# Designing a minibinder for a histidine triad nucleotide-binding protein

Our target is a bacterial histidine triad nucleotide-binding protein.

Target sequence: MDDCLFCRIVAGKIPATVVYEDDDVMAINDVFPRAPFHVLVVPRKHVERLSDLEDEPLGGRLLQAVRKVARQGGVGDNFRLVVNNGDNAGQNVLHLHLHVLGGREFAWPPG

Starting binder sequence: SNNGLSYAERFRLQFEYLYRLFLEAVLSGALPPPGNPPPTRPPLSEEEFLRQLIEAMREAGFDPDNPDVDDEELFRHMVRAARKVLRDYLQ

Here is the predicted structure of the unmutated complex.
Amino acid sequence: MDDCLFCRIVAGKIPATVVYEDDDVMAINDVFPRAPFHVLVVPRKHVERLSDLEDEPLGGRLLQAVRKVARQGGVGDNFRLVVNNGDNAGQNVLHLHLHVLGGREFAWPPG
Amino acid sequence: SNNGLSYAERFRLQFEYLYRLFLEAVLSGALPPPGNPPPTRPPLSEEEFLRQLIEAMREAGFDPDNPDVDDEELFRHMVRAARKVLRDYLQ
């Protein structure tokens, strides 16, 4: 998707600190970290929202990537996974991205 | 590397990314830092964010109209400036 910001990152048109990648998934540091560890896990395929994700194997690969990324980042025992789905949940880029947050205690409720 | 794009295009792409992530950082109630409630004031407009970003880049000694920088160097300077804009906004 040529006008998608995460597609541009996957294509190398926007720089990012890549911490994990495979054929289906790319994980990058969030530029505005909200925790000592804050990574975005994104599918290389353009999927706008979690609610649009019909590719079940890709869903599994995304969650496995979250697990690997959290472990590699030293937060494998304690992390929070956040997906903002839709405008009212705070999604401002229409390419599915999973926030992996760690390195501090997290409160409830999340928002 | 400039990816075959002009400086203006490279700046615009990086700016769009930073502004959209800024909005996610300030508008989403799902990601507040500890001790920082969600902001109660409107977010910066795109124009206001750009103005503050450019000001922060200049204060740090980086010329925002430097066509000779590669994407990685530009990104480092823009990210540093954008983080300052966020810190100032959240005060």

Every structure and outcome here is computed, and none is measured.

## 1. G29→P and D71→S

We begin with G29→P, in the loop after the binder's first helix, and D71→S, in its third helix. The pair is predicted to be beneficial.

Glycine only grazes target P110 and G111, whereas proline settles against G111. Nearby, binder S28 gains a hydrogen bond to target N84, and binder A30 meets target V82. Binder E24 trades a hydrogen bond to the target's V93 backbone for one to H99. Serine loosens the contact with target P15, so a better organized loop is the likelier explanation, though we cannot separate the mutations. This mutant becomes the current lead.

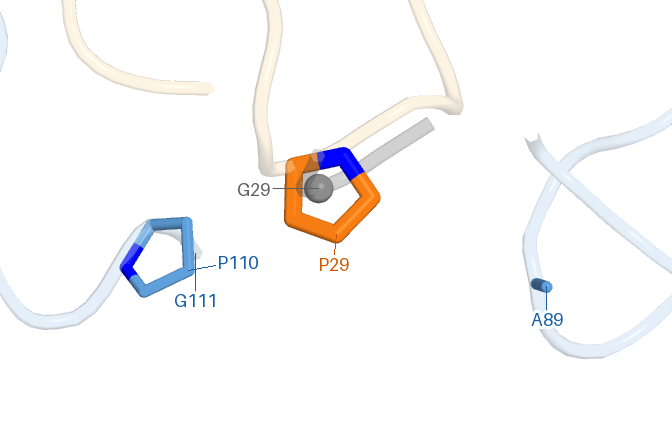
G29→P near target A89, P110 and G111, with the old side chain gray, the new one orange and target residues blue. Each close-up shows one of several predicted models, with close polar atoms joined by dashes; only those that persist from model to model count as bonds in the text.

## 2. E24→R and P34→A

Now take E24→R in helix 1, with P34→A in the loop. Predicted affinity decreases.

Glutamate accepts hydrogen bonds from the target's H97, H99 and N92 backbone. Arginine, a donor, gives these up for a salt bridge with target D30, and the new contacts of binder S28 and A30 disappear. Position 34 is peripheral with either residue, so the lost polar network probably explains the cost.

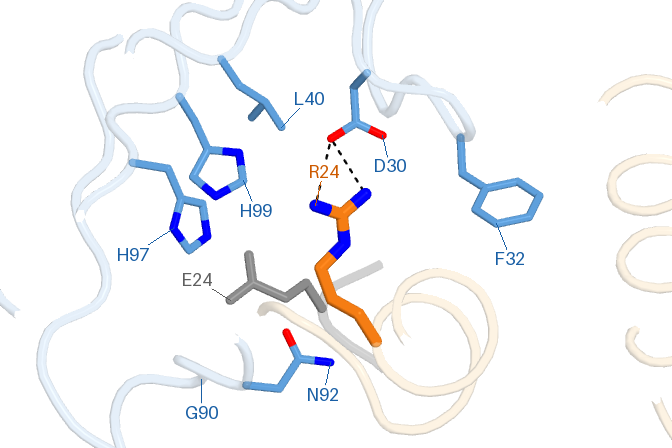
E24→R among target D30, N92, H97 and H99.

## 3. E16→L and N36→E

Here we combine E16→L in helix 1 with N36→E in the loop, and predicted affinity increases.

Leucine surrenders a salt bridge with target R8 and only brushes target L5, but binder R12 no longer sits near the like charge of R8. Position 36, previously without a steady partner, forms a salt bridge with target R34. Binder E24 also gains a hydrogen bond to target N84, and the backbone of binder N3 bonds to target K13. A better anchored loop and reduced repulsion may both contribute. We carry both mutations into the current lead.

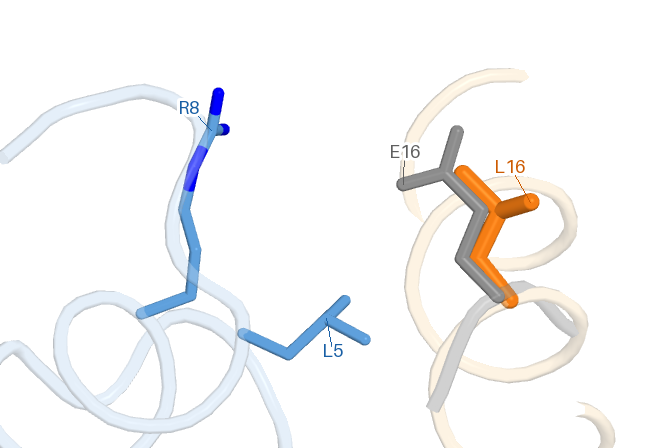
E16→L beside target L5 and R8.

## 4. F22→Y and Q52→R

F22→Y in helix 1, paired with Q52→R in helix 2, is predicted to be neutral.

Either aromatic ring rests against target F32, suggesting that the hydroxyl adds little, and position 52 has no lasting contact with the target. We keep the current lead.

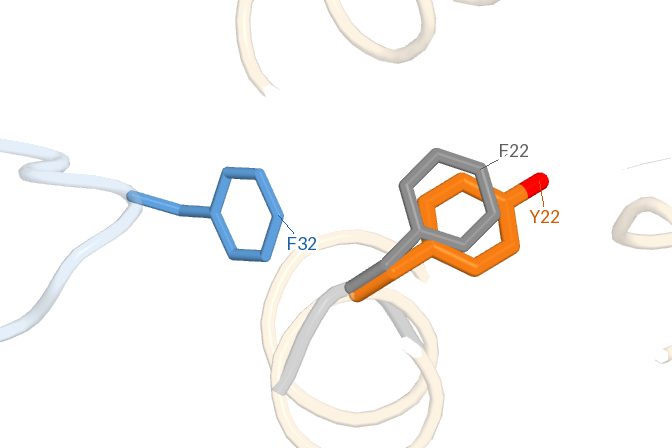
F22→Y next to target F32.

## 5. Q14→R and R83→Q

What about Q14→R in helix 1 and R83→Q in helix 3? This mutant is predicted to be deleterious.

The direct contacts don't explain it: position 14 still lies on target P15, and position 83 still bonds to the target's V31 backbone and touches F32. Elsewhere, target K13 loses its hydrogen bond with binder N3 and its packing with binder L5, so the cost may be indirect.

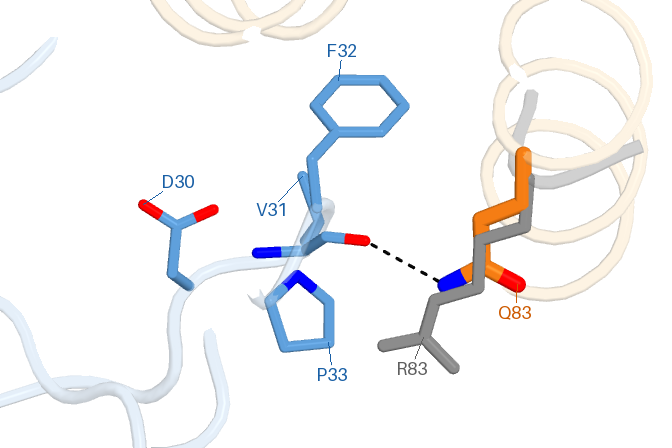
R83→Q alongside target D30, V31, F32 and P33.

## 6. P32→G and R83→Q

R83→Q returns, now with P32→G in the loop, and predicted affinity is essentially unchanged.

Glutamine again preserves arginine's contacts. Where proline skims target R34 and R104, glycine makes a backbone hydrogen bond to R104, with no net benefit, so the current lead stays. Suspicion for the previous result shifts toward Q14→R, although glycine could be compensating here.

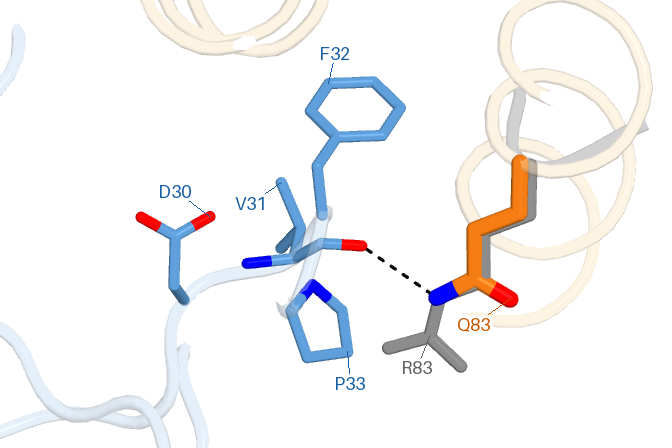
R83→Q and the target stretch from D30 to P33.

## 7. L5→R and A82→S

With L5→R near the binder's N-terminus and A82→S in helix 3, predicted affinity decreases.

Leucine lies along target K13. Arginine puts a positive charge beside that lysine, and binder N3 loses its hydrogen bonds to target G12 and K13. Repulsion is a plausible cause. Serine retains alanine's contact with target F32, though a polar group may suit that ring less well.

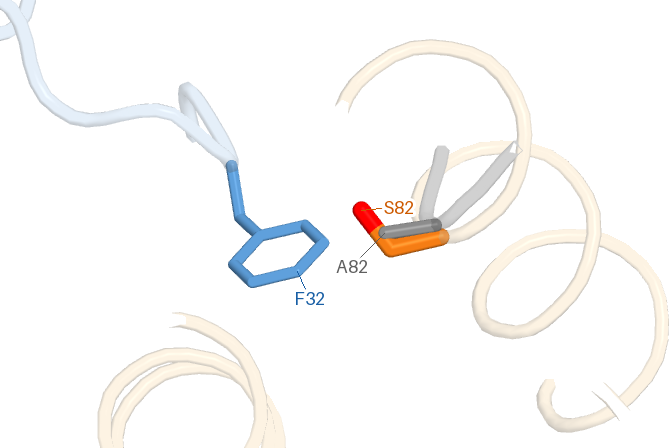
A82→S beside target F32.

## 8. N3→H and E36→W

Next come the loop mutations N3→H and E36→W, which together are predicted to be deleterious.

Histidine keeps the hydrogen bond to the target's G12 backbone but loses the backbone bond to K13. Tryptophan cannot replace the salt bridge with target R34 and hardly reaches that residue. Binder R12 also returns to the neighborhood of target R8. Any of these changes could contribute.

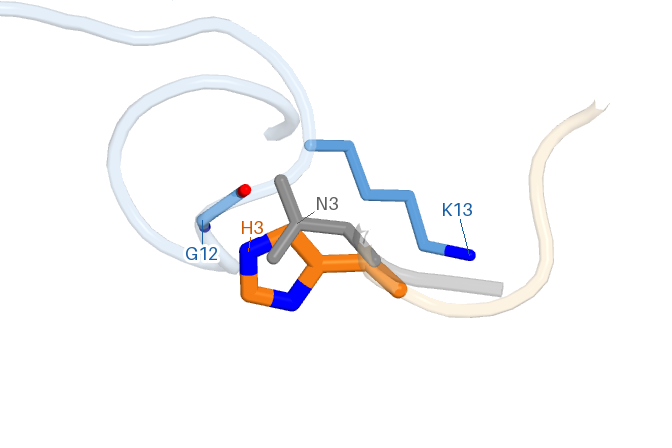
N3→H near target G12 and K13.

## 9. L21→M and V79→L

Consider L21→M in helix 1 and V79→L in helix 3. The predicted effect is neutral.

Methionine covers target V31 and F32 as leucine does, and position 79 stays on V31. This hydrophobic patch seems to accept modest changes of shape. Neither mutation is carried forward.

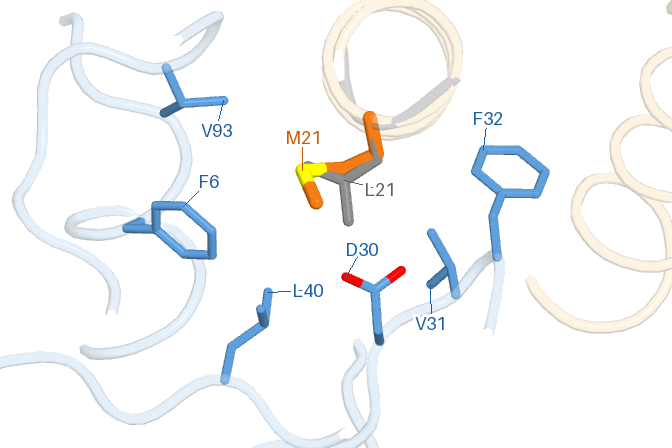
L21→M amid target F6, V31, F32 and L40.

## 10. L21→M and R80→E

When L21→M is paired instead with R80→E in helix 3, predicted affinity holds about level.

Methionine again maintains the packing on target V31 and F32. Position 80 has no steady target partner, which may be why reversing its charge is tolerated. The current lead stands.

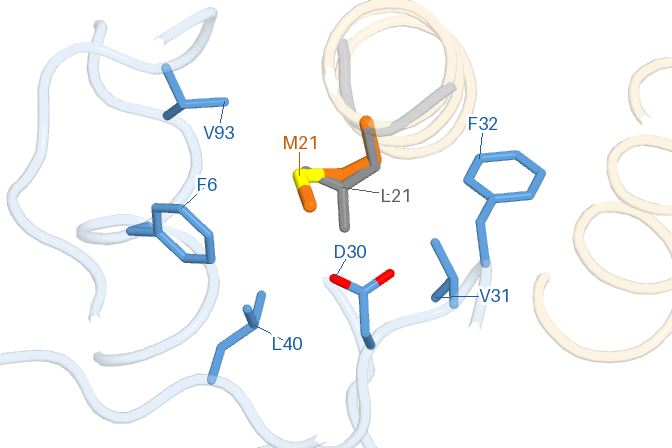
L21→M with target D30, V31, F32 and V93.

## 11. N3→Y and L18→Y

This mutant carries N3→Y near the N-terminus and L18→Y in helix 1. Predicted affinity decreases sharply.

At position 3, tyrosine leans on target G12 and K13 without asparagine's hydrogen bonds. At position 18 it still touches target V31, but binder F75 loses that same partner, and binder A25 comes away from target F32 and R34. The larger ring may crowd the hydrophobic patch, compounding the loss at the N-terminus.

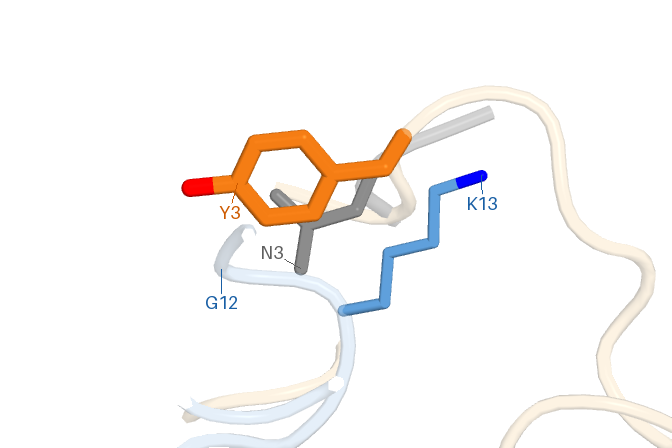
N3→Y beside target G12 and K13.

## 12. L23→F and E36→T

We turn to L23→F in helix 1 and E36→T in the loop, a combination predicted to be deleterious.

Phenylalanine meets target N92, as leucine does. Threonine, short and uncharged, loses the salt bridge to target R34, and the backbone of binder A25 lets go of R34 too. That points toward position 36, without isolating it.

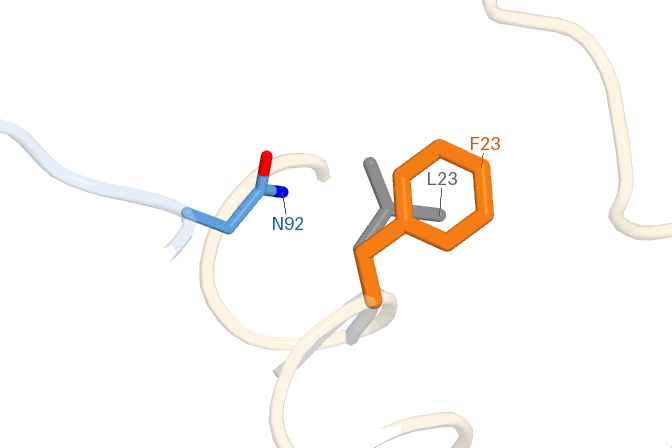
L23→F next to target N92.

## 13. Y17→F and E36→W

Put Y17→F in helix 1 together with E36→W, and the result is predicted to be strongly deleterious.

Phenylalanine keeps tyrosine's contacts with target L5, F6, I9 and I14. Tryptophan now lies against target R34, but the salt bridge is gone, and binder E24 and L31 lose their packing on target H99. The drop exceeds that of the earlier E36→W mutant, so tyrosine's hydroxyl may matter, although its contacts don't show why.

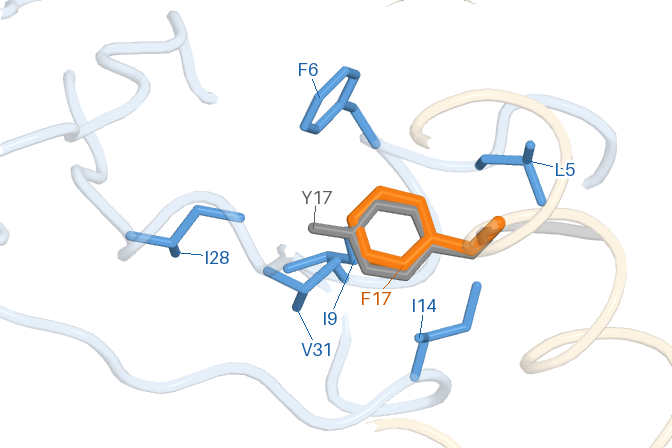
Y17→F among target L5, F6, I9 and I14.

## 14. E24→L and P29→M

For E24→L in helix 1 with P29→M in the loop, we see a large decrease in predicted affinity.

Leucine's side chain cannot hydrogen-bond, so the links to the target's N84, H97, H99 and N92 backbone vanish. Methionine gives up proline's contact with target G111 and only skirts R34. Both may hurt, but taken with E24→R, this suggests that the histidine site favors a hydrogen-bond acceptor.

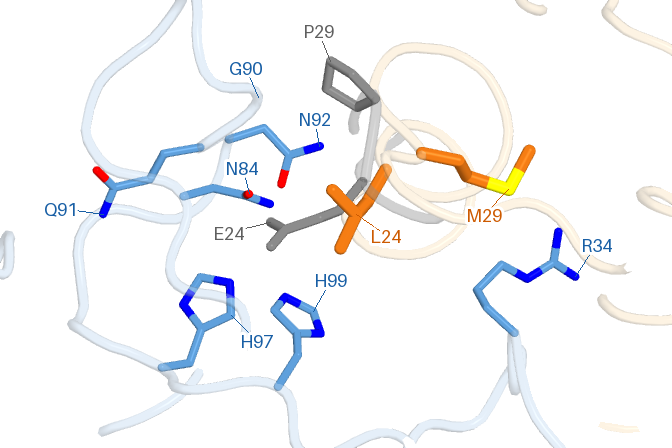
E24→L and P29→M with target R34, N84, N92, H97 and H99.

## 15. N3→Q and P33→W

Now try N3→Q and P33→W, both in loops. They are predicted to be deleterious.

Glutamine still touches target K13 but makes none of asparagine's hydrogen bonds, hinting that side-chain length matters. Tryptophan contacts target R34 in place of proline's partner, R104. Meanwhile, binder L31 loses its backbone bond to target R104, and binder A30 leaves target V82. Either site could be responsible.

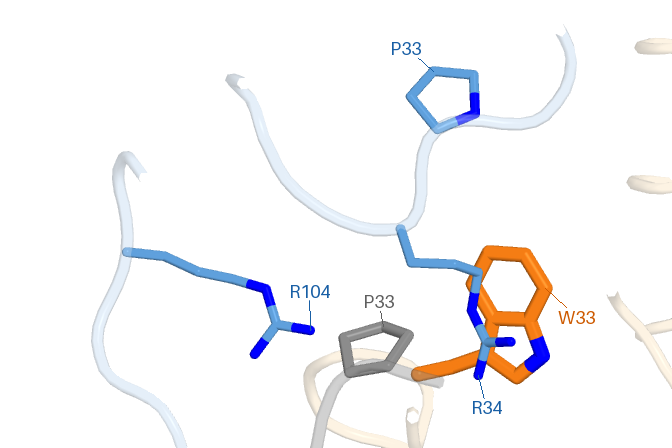
P33→W near target P33, R34 and R104.

## 16. L21→R and R83→Q

Here L21→R in helix 1 joins R83→Q in helix 3, and the mutant is predicted to be neutral.

Arginine at position 21 preserves the packing on target V31 and F32, presumably through its aliphatic stem, and adds a salt bridge with target D30. The cost of partly burying a charge may offset that gain. Glutamine again keeps the contacts at position 83, and we stay with the current lead.

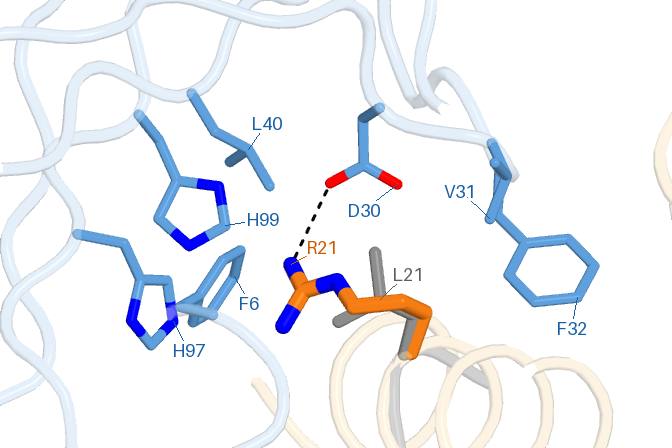
L21→R among target D30, V31, F32 and L40.

## 17. L18→Q and F75→K

With L18→Q in helix 1 and F75→K in helix 3, predicted affinity decreases steeply.

Both original residues give target V31 a nonpolar partner. Glutamine stays against it, while lysine leaves it, retaining target P15 and hydrogen-bonding to T17. Binder Q14 also loses target P15, and the binder's N-terminus loosens from target K13. The new hydrogen bond apparently cannot repay the lost hydrophobic cover.

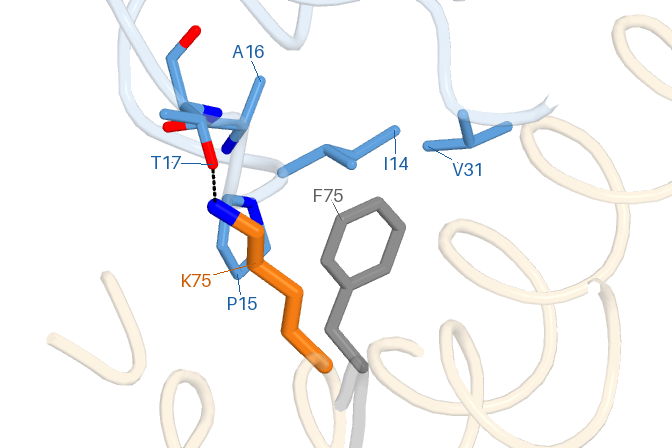
F75→K beside target P15, T17 and V31.

## What the predictions favor

The best design overall is mutant 3, carrying E16→L, G29→P, N36→E and D71→S. Its predicted affinity is far above that of the starting binder, and its interface is modelled with confidence.

Final binder sequence: SNNGLSYAERFRLQFLYLYRLFLEAVLSPALPPPGEPPPTRPPLSEEEFLRQLIEAMREAGFDPDNPDVDSEELFRHMVRAARKVLRDYLQ

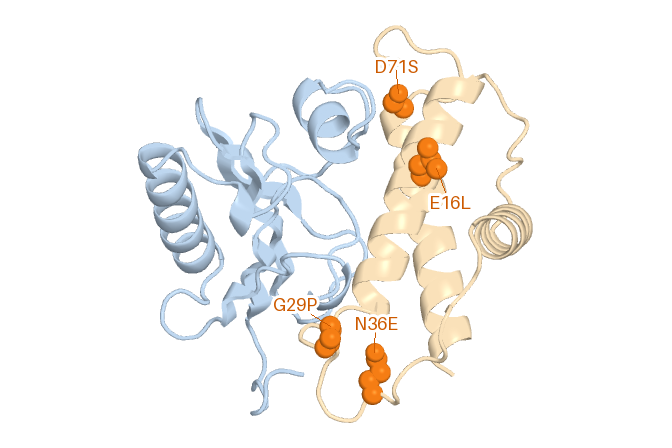
The final complex, with the target pale blue, the binder pale orange and side chains that differ from the start as orange spheres.

So what does this target want? Our mutations come in pairs, so the preferences of single positions remain inferences.

The predictions favor a hydrophobic center. Binder Y17 sits against target L5, F6, I9 and I14, while binder L18, L21, F22, F75, V79, A82 and L86 surround target V31 and F32. There is some latitude: methionine or arginine at 21, tyrosine at 22, leucine at 79 and glutamine at 83 all appear in mutants predicted to be neutral.

Around that center, they favor specific polar residues on the binder: glutamate at 24 for target N84, N92, H97 and H99, glutamate at 36 for target R34, and asparagine at 3 for target G12 and K13. Prolines at 29 and 33 appear to help seat the loop against target G111 and R104.

They argue against replacing those polar anchors or binder Y17, placing positive charge beside target K13, and putting more polar residues at binder positions 18 and 75. Above all, they favor preserving the existing hydrogen bonds and hydrophobic packing over trading them for an isolated new contact.